# Editing a minibinder against 3-dehydroquinate dehydratase

Our target is bacterial 3-dehydroquinate dehydratase.

Target sequence: MEQRLNILVVHGPNLNLLGQRDRDKYGSLTLGEINEQIRLHAAQLGVEVAFFQSNHEGALIDYFQLETSRAADGVLLNPGALIRYAYSFRQALVDLGKPVMEVHMSDIAKTGVNKQINVLDDVRVGQVCGLKEQSYYEGLQQLVAYILQQRA

Starting binder: SLSPEEKKEQVKKGRAAFKEAITGYYGQIKLVDKLDDKELSAKLRAEANAGLLKAVIILNAILQANSQ

Predicted starting complex, target first:
């Protein structure tokens, strides 16, 4: 029996375009470069990561239903705009039943429309926003800390 | 040298200590986000996250060693 925590790193719609977007808001790194940095940080923490990105809500739902996803220990999630309307996506995370750390590269409290709506508020265990790619690194670290505290 | 019982007690104390350290760093991160001084807030946040990283690494190693 072991061993390393396994974290799903999941990116929602439009995040495949990182590196081609407003650098002041999203930084200059591509999604692939961000995933590589997340992998390095995970290795430092002693945990394993798996990466998935989709522009399709249904594909994200199907991903969480996979047997391998159900075996994971937690989810590091940048849901993008899905937080404003995607109740079916929310239900997929509820049904998965794993800790979810929500991250955003931008400061979602100060930008966008319908800023009061986040369908994940009562699902997530934490949130890191507005730090560009650092949101992922801090979010991963905090998610791992949360899981380890639950198991200690 | 320590007895098996003494070693088990030291591991238990270590787990508790690092669990408390993690709780403290979480609290510090939340508090510094409320500071008006953005440069000070960023510096203190970075220090808290560095401490959290070390505590997480050590606690994870303790838990993995005890799962064998």
């Amino acid at each position: 029996m072991e061993q390393r925590l396994n974290i799903l790193v999941v990116h929602g719609p439009n995040l495949n375009l990182l590196g081609q977007r407003d650098r002041d808001k999203y930084g200059s790194l591509t999604l692939g470069e961000i995933n590589e940095q997340i992998r390095l940080h995970a290795a430092q923490l002693g945990v394993e990561v798996a990466f998935f990105q989709s522009n399709h809500e249904g594909a994200l739902i199907d991903y969480f239903q996979l047997e391998t996803s159900r075996a994971a220990d937690g989810v590091l999630l940048n849901p993008g705009a899905l937080i404003r309307y995607a109740y079916s996506f929310r239900q997929a995370l509820v049904d998965l039943g794993k800790p979810v750390m929500e991250v955003h590269m931008s400061d979602i409290a100060k930008t966008g429309v319908n800023k009061q709506i986040n369908v994940l508020d009562d699902v997530r265990v934490g949130q890191v926003c507005g730090l560009k790619e650092q949101s992922y690194y801090e979010g991963l670290q905090q998610l791992v800390a949360y899981i380890l505290q639950q198991r200690a | 040298s320590l007895s098996p019982e003494e070693k088990k007690e030291q591991v238990k104390k270590g787990r508790a200590a690092f669990k408390e350290a993690i709780t403290g760093y979480y609290g510090q991160i939340k508090l510094v986000d409320k500071l008006d001084d953005k440069e000070l807030s960023a510096k203190l946040r970075a220090e808290a996250n560095a401490g959290l990283l070390k505590a997480v690494i050590i606690l994870n190693a303790i838990l993995q060693a005890n799962s064998q």

Every structure and binding outcome here comes from computation, not measurement.

## Mutant 1

We begin with V11->S + Y26->L + L52->Y. Binder Y26 hydrogen-bonds to the target's Q142 backbone, L52 touches target Q141, and V11 makes no lasting contact. This variant is predicted to bind like the start, which remains the current lead. Y52 adds target A145, while L26 meets A145 and Q149 without hydrogen bonding, so gains and losses may cancel.

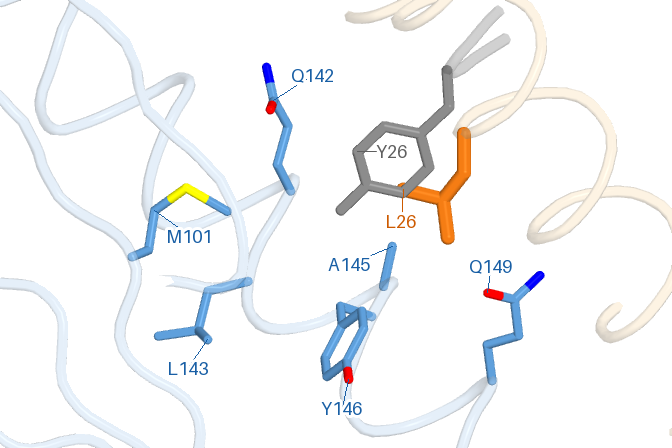
Y26->L, with the old side chain gray, the new one orange, and target residues including Q142, A145 and Q149 blue. Throughout, dashed lines are the polar contacts of just the one model drawn; the discussion ignores those that don't recur across predictions.

## Mutant 2

L53->P replaces a leucine resting against target Q44 and L45. Introducing it is expected to lower binding. Proline touches target L45 and Q141 but, lacking a backbone NH, probably strains the binder's second helix.

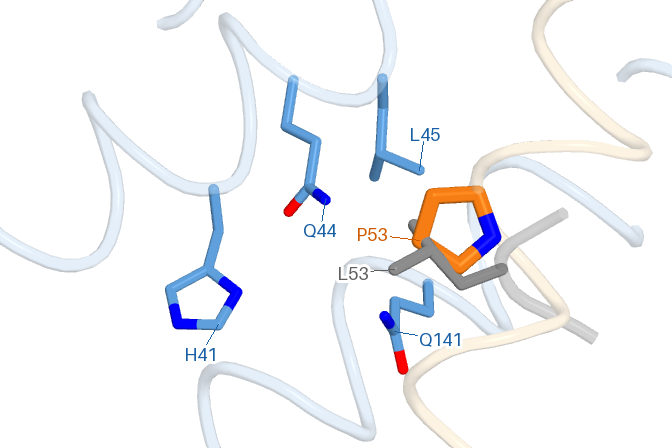
L53->P beside target Q44, L45 and Q141.

## Mutant 3

The binder is altered by T23->Y + L53->Y + Q68->L. The original residues respectively hydrogen-bond to target Q149, cover Q44 and L45, and graze Q3. Its predicted grip loosens. Both tyrosines make contact, but the hydrogen bond disappears and binder V56 leaves target L45; either loss could matter.

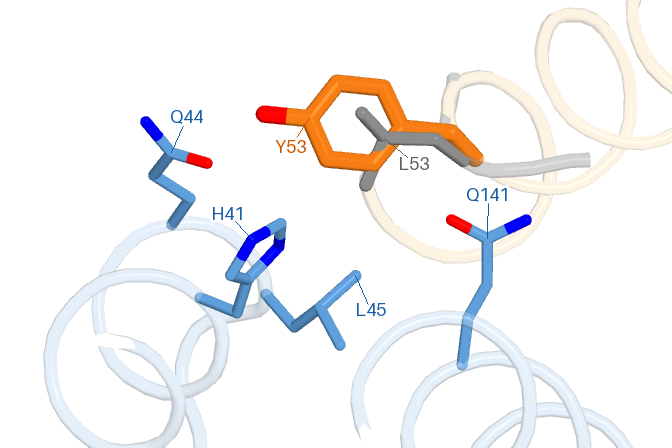
L53->Y near target H41, Q44, L45 and Q141.

## Mutant 4

The F18->L variant changes a first-helix residue with no lasting target contact. It is modelled as the stronger binder and becomes the current lead. L18 also stays off the target, but binder Y26 gains a hydrogen bond to the target's Y146 backbone, suggesting an indirect benefit.

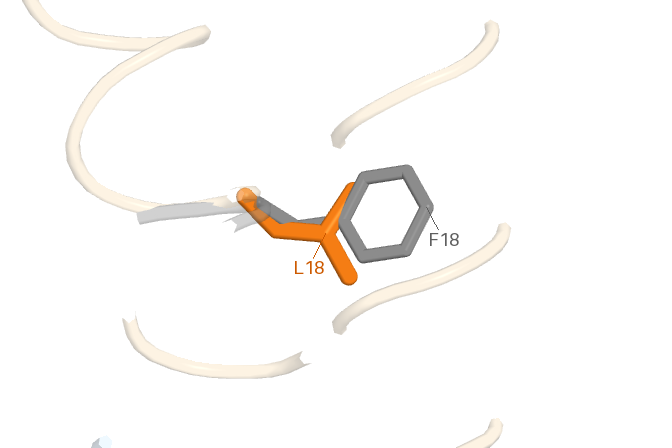
F18->L, with no target residue close enough to draw.

## Mutant 5

Now take T23->S + L63->K + Q64->E. Binder T23 hydrogen-bonds to target Q149, L63 lies against target L148 and A152, and Q64 skims target R4 and G46. I flag this as probably far looser, by prediction. No reliable bound arrangement emerges; perhaps lysine's charge suits that nonpolar patch poorly.

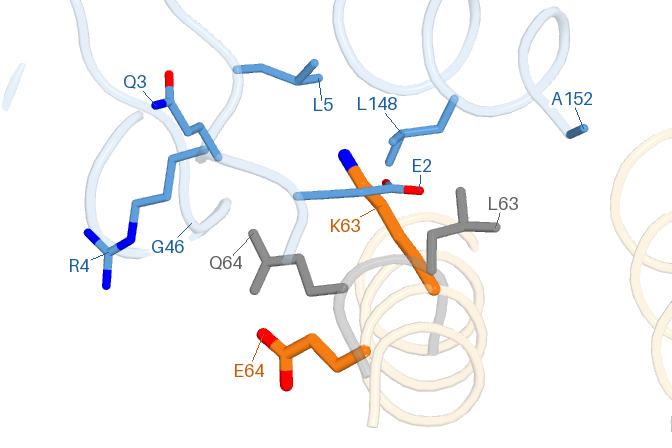
L63->K + Q64->E near target R4, G46, L148 and A152.

## Mutant 6

Here is Q64->E alone, where glutamine skims target R4 and G46. The way I see it, this is a predicted loss for binding. Glutamate skims the same pair, while binder Y26 loses its bond to target Y146, for no obvious local reason. The milder loss suggests mutant 5's other edits contributed there.

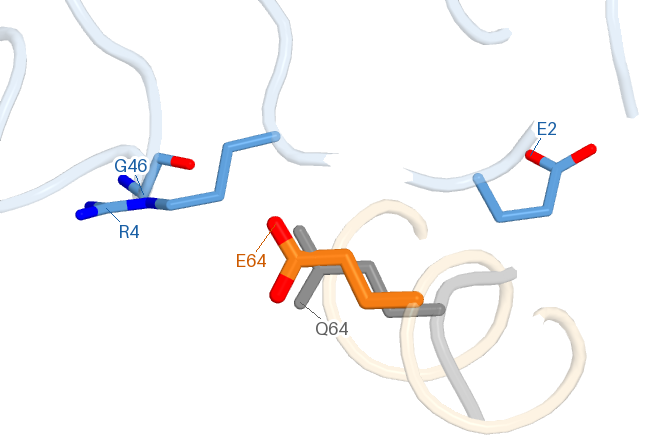
Q64->E beside target E2, R4 and G46.

## Mutant 7

Consider N49->S + L52->M + N60->E. Binder N49 hydrogen-bonds to target E138 and Q141, L52 touches target Q141 and Q142, and N60 bonds to the target backbone at L45 and G46. This variant behaves computationally as a severely compromised binder. Its placement is uncertain; plausibly, serine is too short and glutamate cannot replace asparagine as a hydrogen-bond donor.

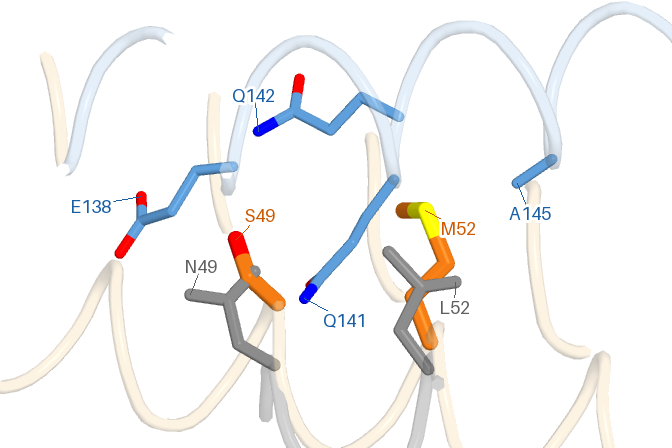
N49->S + L52->M near target E138, Q141 and Q142.

## Mutant 8

L53->Y + S67->T changes a leucine touching target Q44, L45 and Q141, and a serine touching target E2. Introducing the pair is predicted to lower binding. Y53 gives up Q141 and T67 leaves E2, so either edit may be responsible.

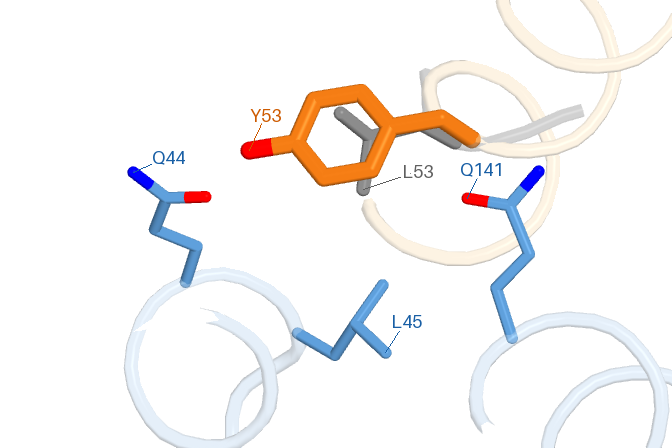
L53->Y against target Q44, L45 and Q141.

## Mutant 9

The binder now receives I22->H + Y26->L + R45->Y. The outgoing residues respectively touch target Q149, hydrogen-bond to the Q142 and Y146 backbone, and form a salt bridge with E138. Its computed grip loosens sharply. There is no trustworthy complex to inspect, but removing charge pairing and hydrogen bonding together is a plausible cause.

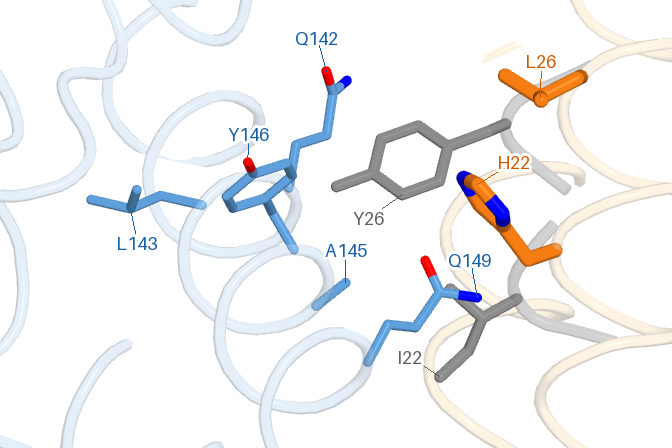
I22->H + Y26->L laid onto the earlier design's pose, near target Q142, Y146 and Q149.

## Mutant 10

The N60->H variant replaces the asparagine bonded to the target backbone at L45 and G46. It is the weaker binder in the model. Histidine keeps only the L45 bond, though it touches target G46 and L148. Its ring probably fits less well than the compact amide.

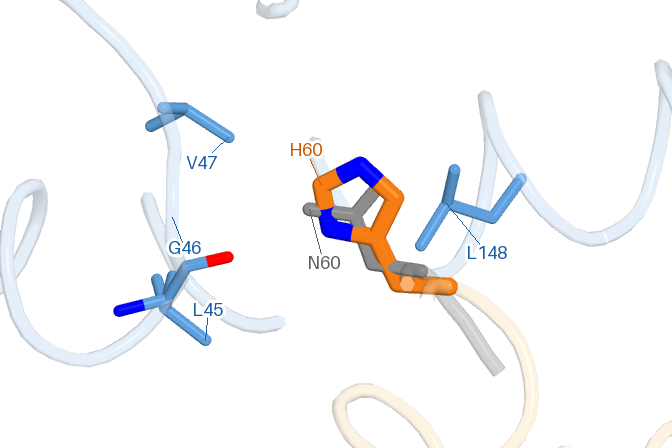
N60->H beside target L45, G46 and L148.

## Mutant 11

Next comes Y26->L + L40->K. Binder Y26 hydrogen-bonds to the target backbone at Q142 and Y146; L40 has no regular partner. I flag this as probably tighter, by prediction, and it becomes the current lead. L26 rests on Q142, K40 stays off the target, and binder I57 gains target L45. Those tyrosine bonds look dispensable, though we cannot credit either edit alone.

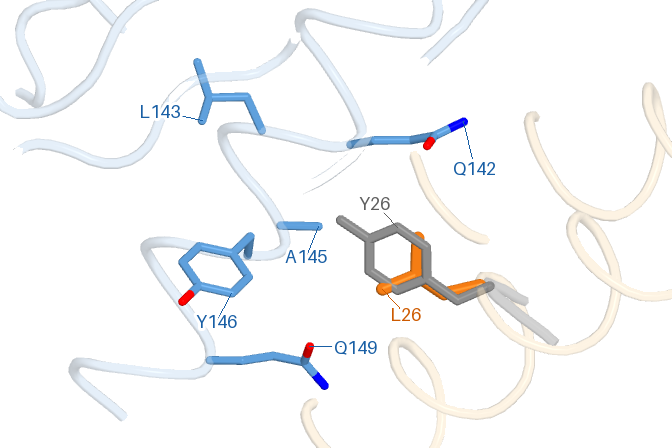
Y26->L near target Q142, A145 and Y146.

## Mutant 12

K13->E + I22->A changes a lysine outside the interface and an isoleucine leaning on target Q149. As I read the prediction, this is a large loss. Neither replacement holds the target, and binder K19 loses hydrogen bonds to target Q149 and A152, suggesting a disturbed first helix.

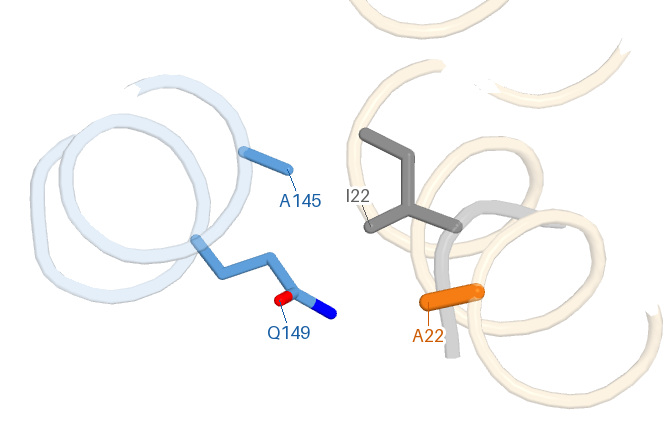
I22->A beside target A145 and Q149.

## Mutant 13

Now I22->A alone shortens that side chain against target Q149. This variant behaves as a badly compromised binder in the calculation. Alanine hardly reaches Q149, and binder T23 loses its hydrogen bond there. In this background, isoleucine's bulk apparently supports the neighboring contacts.

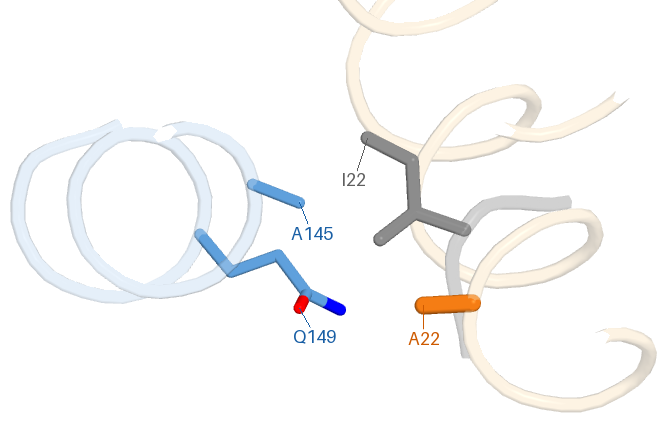
The single edit I22->A, with target A145 and Q149.

## Mutant 14

R15->L + L52->Y replaces an arginine grazing target A152 and a leucine touching target Q141. Introducing both is expected to lower binding greatly. Y52 spreads across target Q141, Q142 and A145, but L15 has no partner, and binder K19 and L59 lose interactions with A152. Those losses may outweigh the broader packing.

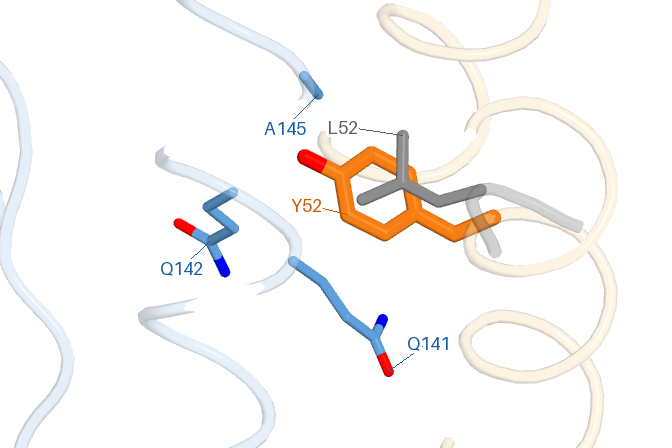
L52->Y against target Q141, Q142 and A145.

## Mutant 15

The binder is altered by I22->A + V32->I + L52->F. Its I22 touches target Q149, L52 touches target Q141, and V32 is outside the interface. Its predicted grip tightens, making this the current lead.

The binder shifts: A22 meets target A145 and Q149, F52 covers target Q141 and A145, and I32 stays clear. Binder R15 gains a salt bridge to target E2, and K19 bonds to the target's R151 backbone. Alanine, harmful alone, may suit this new seating, with the larger phenylalanine compensating.

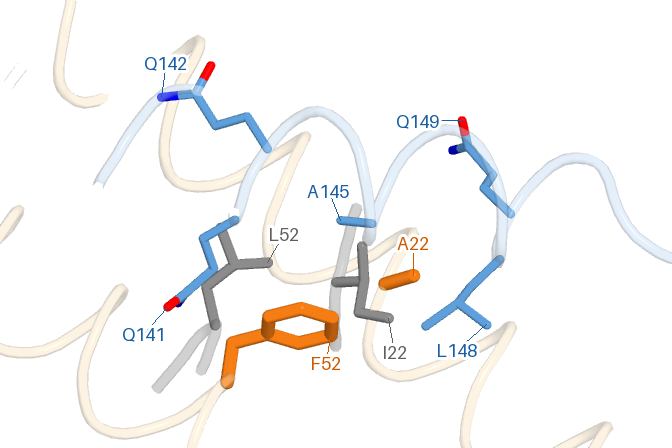
I22->A + L52->F near target Q141, A145 and Q149.

## Mutant 16

The E5->S + A17->L + A46->S variant changes residues without lasting target contacts. It is predicted to be neither stronger nor weaker, so we keep the current lead. The replacements also stay off the target, which probably explains the tie.

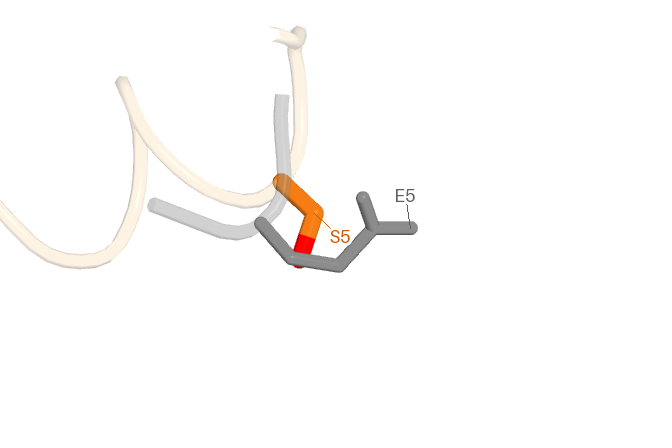
E5->S, with no target residue within drawing range.

## Mutant 17

V11->N changes a first-helix valine with no regular target partner. I flag it as probably much looser, going by the model. Asparagine has no partner either, yet the binder shifts, losing its links to target E2 and R151. Local contacts do not explain this, and serine was tolerated here in mutant 1.

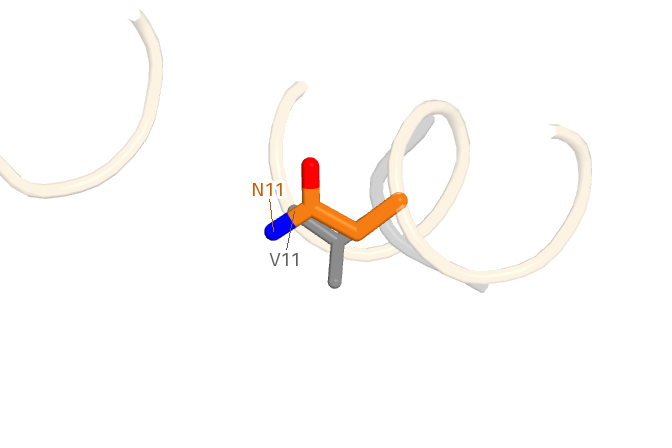
V11->N, with the old binder laid onto the new pose and no target residue near enough to draw.

## Mutant 18

R15->H + R45->W replaces arginines that form salt bridges with target E2 and E138, respectively. To my eye, this is a predicted loss for binding. H15 only brushes target M1 and E2, while W45 lies against target L131. That packing apparently cannot replace the charge pairs.

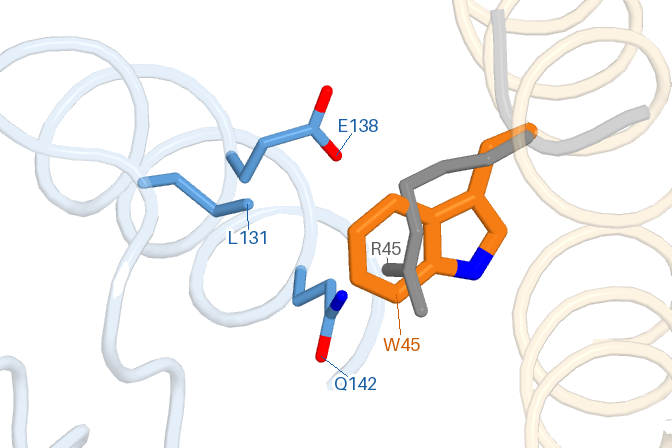
R45->W near target L131, E138 and Q142.

## What this target wants

The best design is mutant 15, carrying F18->L + I22->A + Y26->L + V32->I + L40->K + L52->F. It is predicted to bind far better than the start, with a confidently modelled interface.

Final binder: SLSPEEKKEQVKKGRAALKEAATGYLGQIKLIDKLDDKEKSAKLRAEANAGFLKAVIILNAILQANSQ

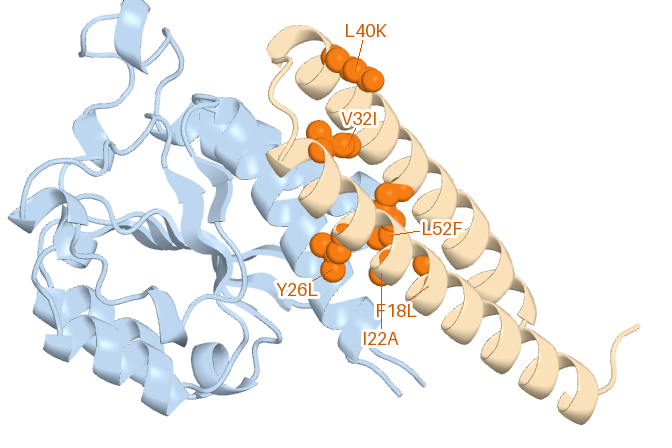
The whole final complex, with the target pale blue, the binder pale orange, and side chains that differ from the start as orange spheres.

The predictions favor a largely nonpolar center. Binder A22, Y25, L26 and F52 cover the target helix from Q141 to Q149, while binder L53 and V56 meet target L45. Around that center, they favor arginines at binder positions 15 and 45, facing target E2 and E138, and compact hydrogen-bonding side chains: T23 for target Q149, N49 for target E138, and N60 for the target's L45 backbone. Binder K19 reaches the target's R151 backbone.

They disfavor proline at binder position 53, histidine at 60, glutamate at 64 and asparagine at 11. Tyrosine at 53 is also suspect, though never tested alone. Finally, they favor judging positions together: alanine at 22 is costly by itself, yet belongs to the best design when accompanied by I32 and F52.